A nanobody against a Dabb family protein

The surface this nanobody covers is a helical stretch and the neighboring strands of a Dabb family protein from Methylothermaceae. It mixes hydrophobic side chains with charged ones and exposed backbone. Every structure and outcome here reflects a computer's prediction of the interface, and none is a lab measurement.

The target sequence: MKYWLLVSWLFFCGAAMAGDLERPGRVKHVVLIQLKNPEDLGRFMGLSKRLVKLPGVVRYSIGPTVPKEDERKEGFDVGVVVTLENRQALYDYLRHPRHQEIIEAMRPLVARIEVFDFVTH

The starting nanobody: EVQLQASGGGLVQAGGSLRLSCAASGSGFYYYTKAWYRQSPGKERELVAKSSIFSDDYADSVKGRFTISNDAAKNTVDLQMNSLKPEDTAVYYCNAEPSSSYRGGGLGEEVWGQGTQVTVSS

Folding the sequences together gives this model.
């Protein structure tokens, strides 16, 4: 007579490998930054991390531009995507005194900025 | 959409200081490029100072004497004017226009505040 053991595994709650659309009504605040001096990347990233905990921020993504085979041309050095809960949260974020403080600290490092905001649907 | 109200003008002796303030209504003001212009009698309106999110520019005649600043919490753009000269006598206007750095659209059109008189006596 053989023992039969039923082994129950917790189902991995992850179809997490498949992509999905984000909840409608969030705002993506997309920022492209060219630094005056590319070696300031670490300093810029350190300043930007202080923005992560501001009210209304759902997610904060920042990183260097994906390298290209021909990097001899100047371009943007840093990409930022901030996810805000809604349009009002975006405005509150931009006007927040701590946001202003951090932006002022960043100004000496930045040569150019491009901004694009959109609402998830 | 955005509306501007300038204030802070007045009469001051040469060498003195004044601070002009431009208050905005509207939630999109952050993405506008802000500027101060001035117009003296018999002359064309000229740019004094311009401020975008990460860059400030000044007319050569005011560099080192004037400072443009933004206060996002108060929704204002100010012009601090130091070491004033009789040549700085003018009507000063604040201006806001959608920033070329903002790629989304939907910000509305360029707007002007009412002028505020600055008179510098010798």
């Amino acid at each position: 007579m053989k023992y039969w053991l039923l082994v129950s595994w917790l189902f991995f709650c992850g179809a997490a490998m498949a992509g999905d659309l984000e909840r409608p009504g969030r705002v993506k605040h997309v920022v492209l930054i060219q630094l005056k001096n590319p070696e300031d990347l670490g300093r810029f990233m350190g300043l930007s991390k202080r923005l992560v905990k501001l009210p209304g921020v759902v997610r904060y993504s920042i990183g260097p531009t994906v390298p290209k085979e021909d990097e001899r041309k100047e371009g943007f050095d840093v990409g930022v995507v901030v996810t805000l809960e809604n349009r009002q949260a975006l405005y509150d974020y931009l006007r927040h005194p701590r946001h202003q403080e951090i932006i002022e600290a960043m100004r000496p490092l930045v040569a150019r900025i491009e901004v694009f905001d959109f609402v998830t649907h | 959409e955005v509306q501007l109200q300038a204030s802070g003008g007045g009469l001051v002796q040469a060498g003195g200081s004044l601070r002009l303030s431009c208050a905005a209504s509207g939630s999109g003001f952050y993405y506008y490029t802000k500027a101060w212009y001035r117009q003296s009698p018999g002359k064309e309106r000229e740019l004094v100072a311009k401020s975008s999110i990460f860059s400030d520019d000044y007319a050569d005649s005011v560099k080192g004497r004037f400072t443009i600043s933004n206060d996002a919490a108060k929704n204002t753009v100010d012009l601090q004017m130091n070491s004033l000269k009789p040549e700085d006598t003018a009507v000063y206007y604040c201006n806001a226009e959608p920033s070329s750095s903002y790629r989304g659209g939907g910000l509305g059109e360029e707007v002007w505040g009412q002028g505020t008189q600055v008179t510098v006596s010798s």

Residues are numbered sequentially along each chain, without an antibody numbering scheme. The nanobody's CDR1 loop lies near target Tyr91 and Leu94, CDR2 near target Arg107, and CDR3 along the target strand from Ile113 to Asp117. Each new design changes the nanobody and is compared with the working design, the best so far.

The first design is F54I in CDR2, where Phe54 spreads across target Ile103, Met106, Arg107, Val110 and Ile113. The predicted result is a gain in binding, and this becomes the working design. Ile54 keeps only target Val110 and Ile113, but its neighbor Ile53 now reaches target Ile113 too. A compact hydrophobic side chain may let the loop settle better than a broad ring does.

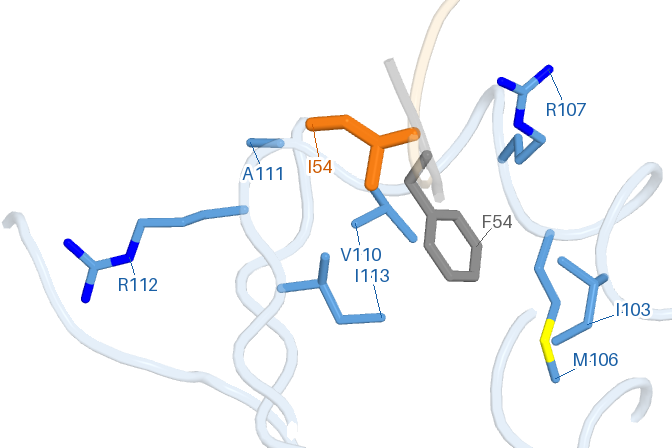
F54I near target Ile103, Arg107, Val110 and Ile113, with the old side chain gray, the new one orange and target residues blue. Only one of the repeated predictions is pictured each time, with dashes for its possible hydrogen bonds; only those that persist from model to model count as bonds in the text.

I54V trims a carbon from the side chain resting against target Val110 and Ile113. The computed verdict is unfavorable, so Ile54 stays. Valine touches target Val110 and Ala111 but loses Ile113, and the pose shifts, moving the nanobody's Tyr30 off target Leu94 and His99. Valine seems too short to hold the original arrangement.

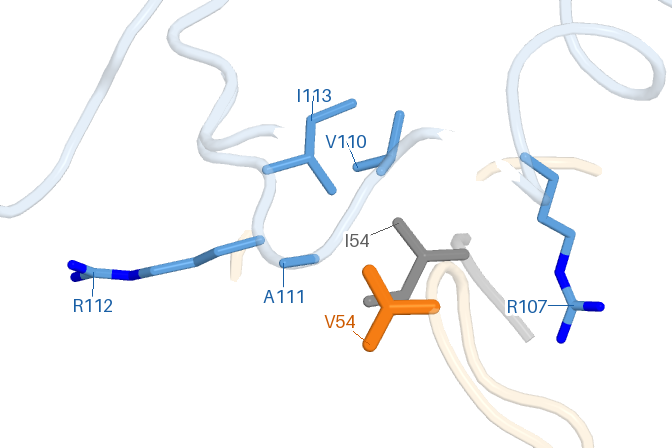
I54V beside target Val110, Ala111 and Ile113.

Next come I53L, D56N and Y102N together. Ile53 touches target Ile113 and makes a backbone hydrogen bond with target Arg107, Asp56 forms a salt bridge with that arginine, and Tyr102 in CDR3 lies against target Val115 and Asp117. Predicted affinity turns out far lower. No reliable pose emerges, and although losing both a charge pair and an aromatic contact could explain that, the changes cannot be separated.

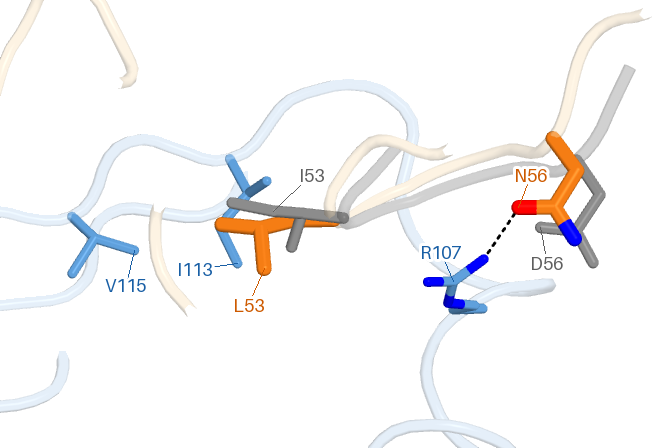
I53L and D56N with target Arg107, Ile113 and Val115.

Another design combines S52A, I54R and S101V. Ser52 has a backbone hydrogen bond with target Arg107, and Ile54 sits on the hydrophobic patch. Ser101 touches target Ile113, hydrogen-bonds to its backbone and pairs backbone to backbone with target Val115. This variant is modelled to bind far worse, with no dependable placement. Arginine on a hydrophobic patch near target Arg107 is one plausible cause.

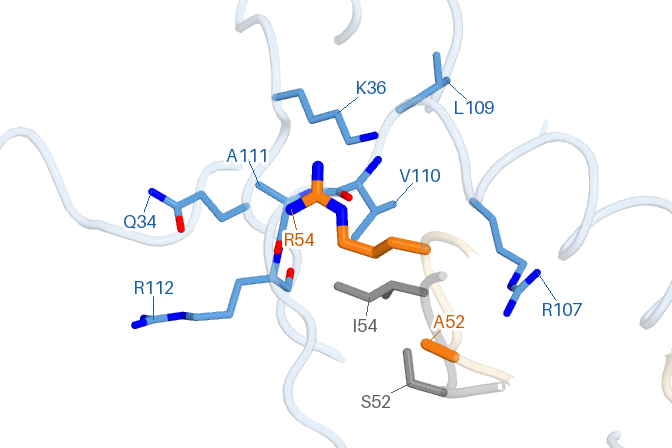
I54R and S52A overlaid on the earlier design's pose, near target Arg107, Val110 and Ala111.

D56T alters only the salt-bridge partner of target Arg107. Against the working design, the prediction is a large loss. Threonine hardly reaches the arginine, and framework Ala73 loses its backbone pairing with target Arg95. The charge pair probably helps anchor the nanobody well beyond CDR2.

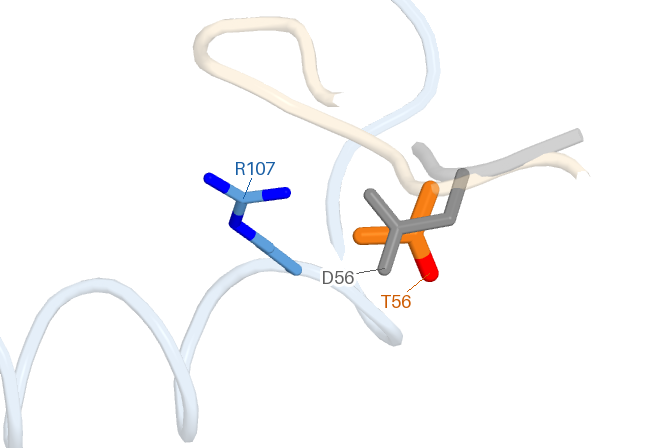
D56T beside target Arg107.

Y30F removes the hydroxyl from a CDR1 ring that leans on target Leu94 and His99. The predicted verdict is neutral, and the working design keeps Tyr30. Phenylalanine makes the same contacts, suggesting that the ring does the work here.

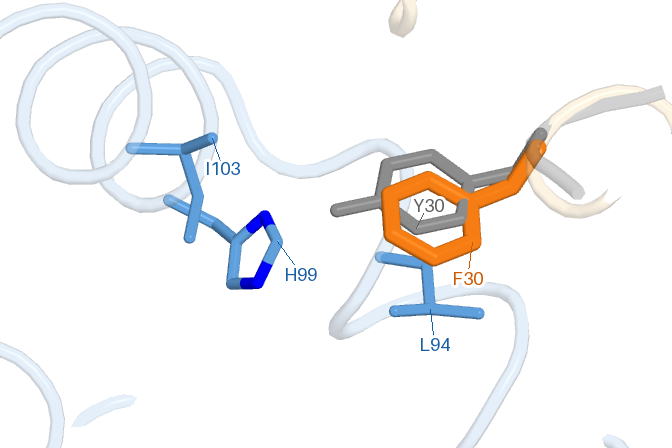
Y30F among target Leu94, His99 and Ile103.

S27M, Y31W and I54E arrive together. In CDR1, Ser27 touches target Tyr91, while Tyr31 hydrogen-bonds to target His29 and Asp117 and also contacts Leu94 and Val115. Ile54 covers target Val110 and Ile113. Computed affinity comes out far lower. Met27 keeps its contact, but Trp31 makes neither hydrogen bond, Glu54 loses target Val110, and framework bonds to target Arg95 and Gln100 disappear. Both the missing hydroxyl and a charge on the hydrophobic patch may contribute.

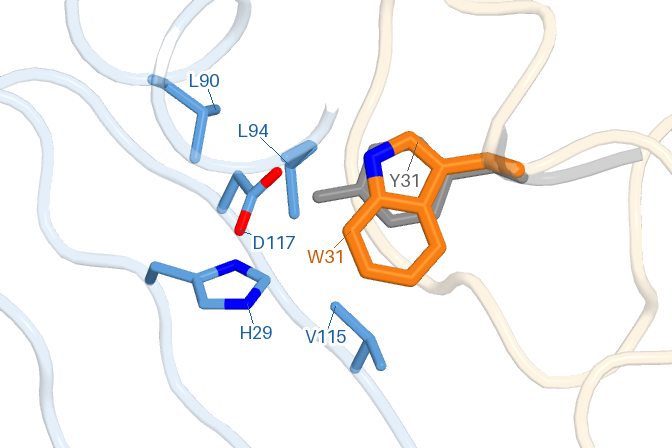
Y31W with target His29, Leu94, Val115 and Asp117.

The next design joins Y30F with S101I and R103K. Tyr30 rests on target Leu94 and His99, and Ser101 bonds to the backbone of the target strand. Arg103 forms a salt bridge with target Glu114 and pairs with the backbone of target Val115. The interface is predicted to bind better, and all three changes enter the working design. Phe30 adds target Ile103, Ile101 gives up serine's side-chain hydrogen bond but lies against target Ile113 and Glu114, and Lys103 keeps the salt bridge. Backbone pairing survives. Since Y30F alone was neutral, the CDR3 changes probably matter, though neither is isolated.

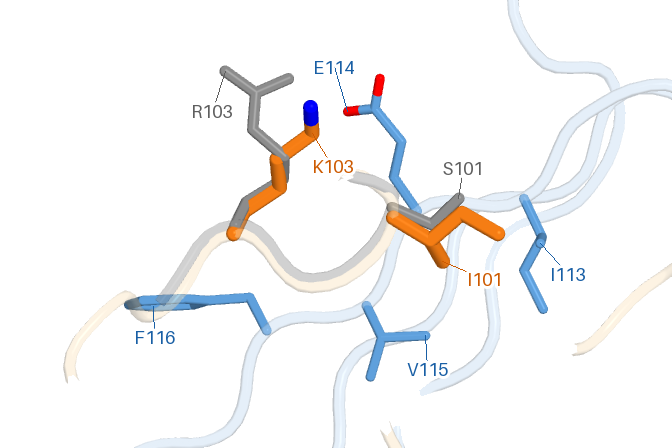
R103K and S101I along target Ile113, Glu114, Val115 and Phe116.

S52P, I54Y and S55Y all fall in CDR2, where both serines make backbone hydrogen bonds with target Arg107 and Ile54 meets target Val110 and Ile113. The computed outcome is a large loss. The nanobody has no convincing pose, perhaps because proline and the bulky rings distort a closely fitted loop.

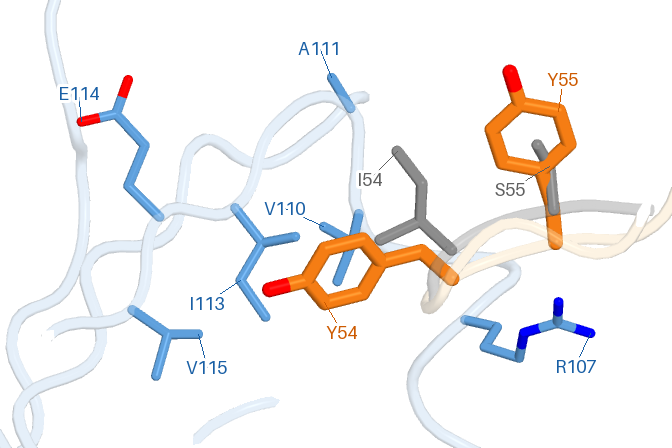
I54Y and S55Y superimposed on the earlier design's pose, near target Arg107, Val110 and Ile113.

Y31R, I101M and K103W change the residues that hydrogen-bond to target His29 and Asp117, lie against target Ile113, and pair with the charge of target Glu114, respectively. The predicted verdict is strongly unfavorable. No trustworthy pose remains to inspect. Tryptophan cannot form the salt bridge, but any of these changes could be responsible.

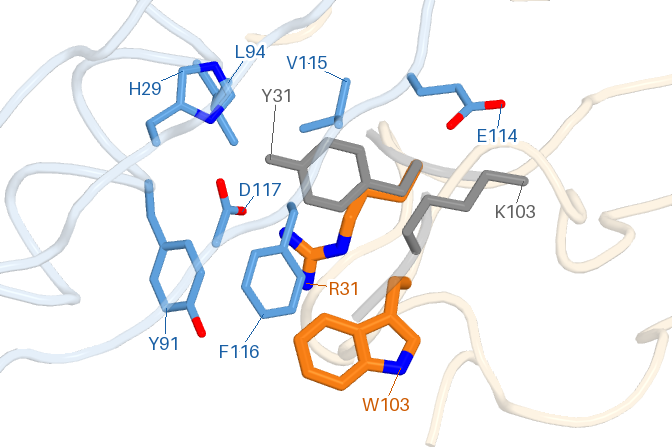
K103W and Y31R laid onto the earlier design's pose, with target His29, Glu114, Val115 and Asp117.

Then come S27K, Y102W and G104Y. Ser27 contacts target Tyr91, Tyr102 spans target Val115, Phe116 and Asp117, and Gly104 only grazes the same strand. Affinity is expected to be far lower. Lys27 adds a hydrogen bond to target Gln88, but Trp102 retains only target Val115 and Tyr104 finds no lasting contact. The nanobody's Phe30 and Tyr31 also lose contacts, so extra bulk in CDR3 may be unsettling CDR1.

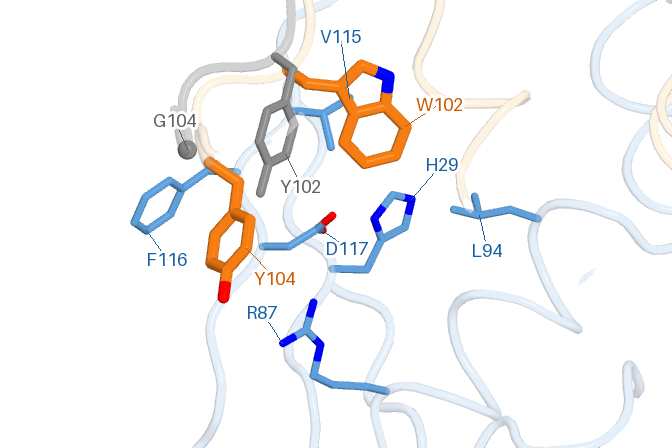
Y102W and G104Y near target Val115, Phe116 and Asp117.

Y31W is now paired with S51E and K103H. Tyr31 bonds to target His29 and Asp117, Ser51 in CDR2 just brushes target Arg107, and Lys103 pairs with target Glu114. The variant is predicted to bind far worse. Its placement is uncertain, so the reason is too, though it gives up both the tyrosine hydroxyl and a dependable positive charge.

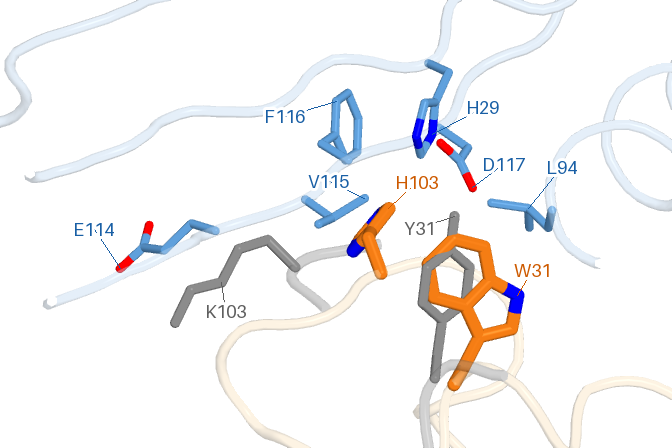
Y31W and K103H on the earlier design's pose, with target His29, Glu114 and Asp117.

I54F, S55Q and I101S restore two starting residues and replace a serine that has a backbone hydrogen bond with target Arg107. Both outgoing isoleucines touch target Ile113. The modelled outcome is a large loss. Phe54 and Ser101 recover their original contacts, while Gln55 scarcely meets the arginine. Undoing parts of earlier gains probably hurts, and the lost bond may add to the cost.

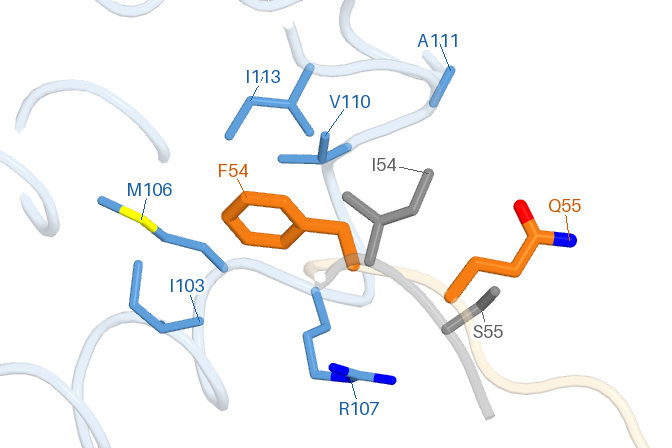
I54F and S55Q near target Met106, Arg107, Val110 and Ile113.

S52E puts an acid at a CDR2 position whose link to target Arg107 is a backbone hydrogen bond. The computed verdict is neutral, and Ser52 stays. Glu52 keeps that bond and forms no salt bridge, while Ile53 slips off target Ile113. A bond involving backbone can plausibly tolerate a different side chain.

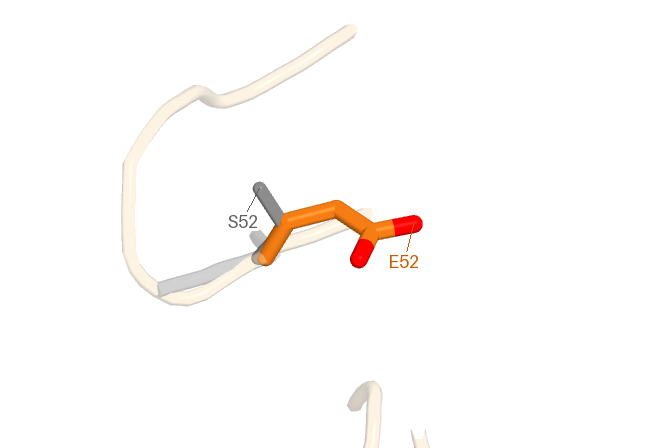
S52E, with no target residue close enough to be drawn.

I54F and K103R bring back starting residues at the contacts with target Val110 and Ile113 and with target Glu114. Predicted affinity turns out lower. Arg103 makes the same contacts as lysine. Phe54 spreads widely again, but Ile53 loses target Ile113 and Ser55 loses its bond with target Arg107. This fits the idea that the ring displaces its neighbors, although arginine may share the cost.

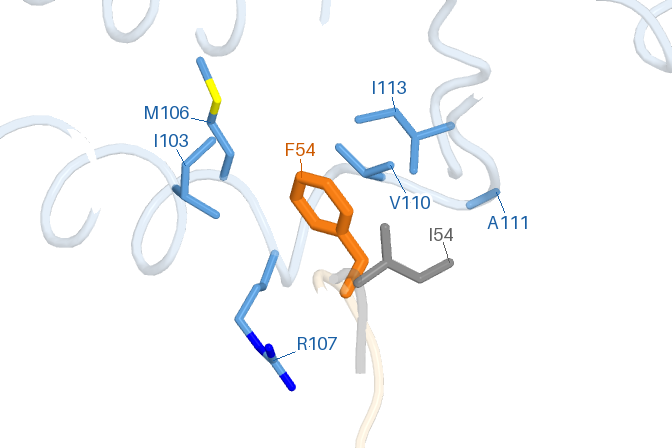
I54F among target Ile103, Met106, Arg107, Val110 and Ile113.

Y31L, I101F and G104R replace the tyrosine bonded to target His29 and Asp117, the isoleucine against target Ile113 and Glu114, and the glycine skimming target Val115 and Phe116. The interface is computed to bind far worse. No pose is well supported, leaving lost hydrogen bonds and crowding along the strand as guesses.

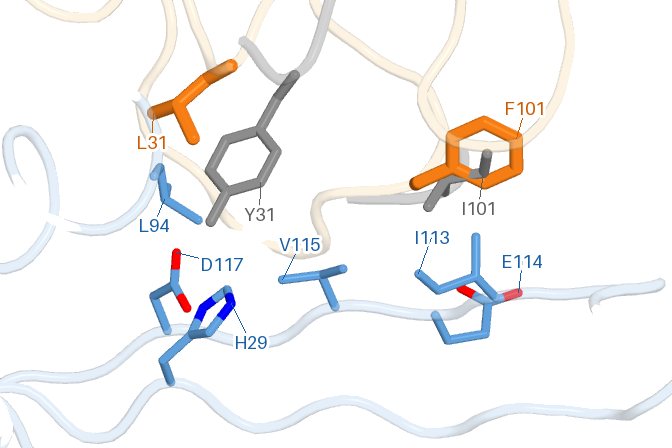
Y31L and I101F with target His29, Leu94, Ile113 and Asp117.

G28I and S52D change a CDR1 glycine with no persistent target contact and a serine with a backbone hydrogen bond to target Arg107. The predicted outcome is a gain, and both join the working design. Ile28 makes no steady contact either, and Asp52 keeps the existing bond. Nearby, Phe29 meets target Gln100, and Phe30 reaches target His29 and Val115 as Tyr31 lets go of them. Ile28 may reshape CDR1, or Asp52 may suit the positive charge nearby, but the contacts do not settle which matters.

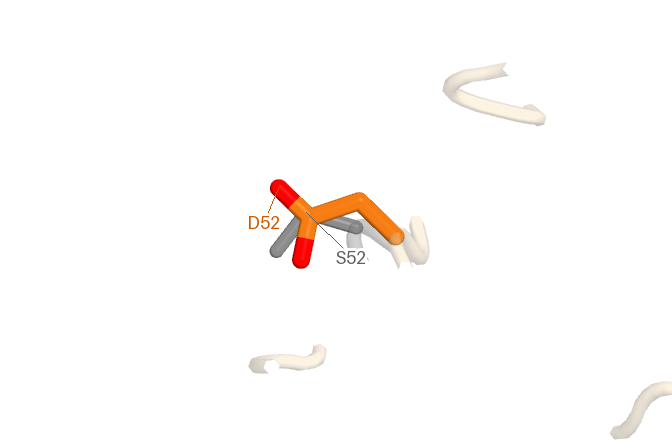
S52D, shown without target residues because none is near enough.

I54N swaps the isoleucine against target Val110 and Ile113 for a polar residue of similar size. The predicted verdict is strongly unfavorable, and no credible pose is found. Size alone seems insufficient, probably because this patch offers an amide little to bond with.

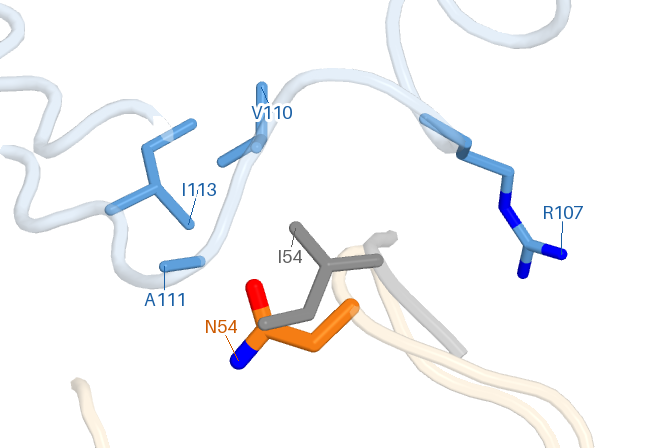
I54N overlaid on the earlier design's pose, near target Arg107, Val110, Ala111 and Ile113.

The best design overall carries G28I, Y30F, S52D, F54I, S101I and R103K. It has a confidently modelled interface and is predicted to bind far better than the start.

Its sequence: EVQLQASGGGLVQAGGSLRLSCAASGSIFFYYTKAWYRQSPGKERELVAKSDIISDDYADSVKGRFTISNDAAKNTVDLQMNSLKPEDTAVYYCNAEPSSIYKGGGLGEEVWGQGTQVTVSS

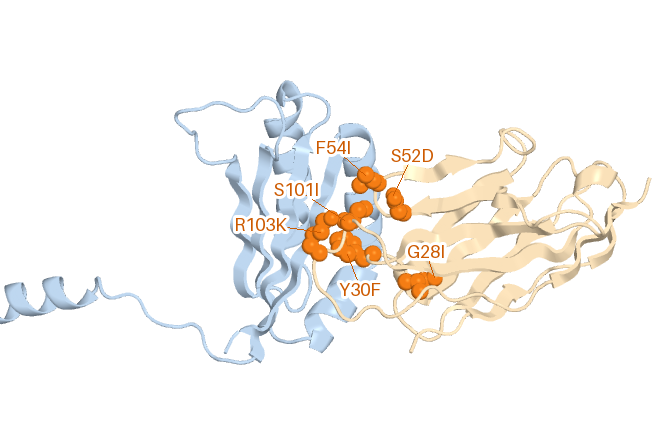
The whole final complex, with the target pale blue, the nanobody pale orange and side chains that differ from the start as orange spheres.

The predictions favor a medium-sized hydrophobic side chain at nanobody position 54, against target Val110 and Ile113, where isoleucine beats both valine and phenylalanine. They also favor an acid at position 56 to pair with target Arg107, in a CDR2 loop that keeps its backbone hydrogen bonds to that arginine. These are the clearest lessons, because single changes support them.

Elsewhere, the favored design has an aromatic ring at position 30 against target Leu94 and His99, and Tyr31 bonded to target Asp117. In CDR3 it has Ile101, Tyr102 and a positive residue at 103 facing target Glu114, with backbone pairing to target Val115. Its framework rests against target Arg95 and Gln100. The predictions argue against polar residues at 54 and against losing the charge at 56. More tentatively, since these changes come only in groups, they discourage replacing Tyr31, removing the charge at 103 or adding bulky side chains along CDR3.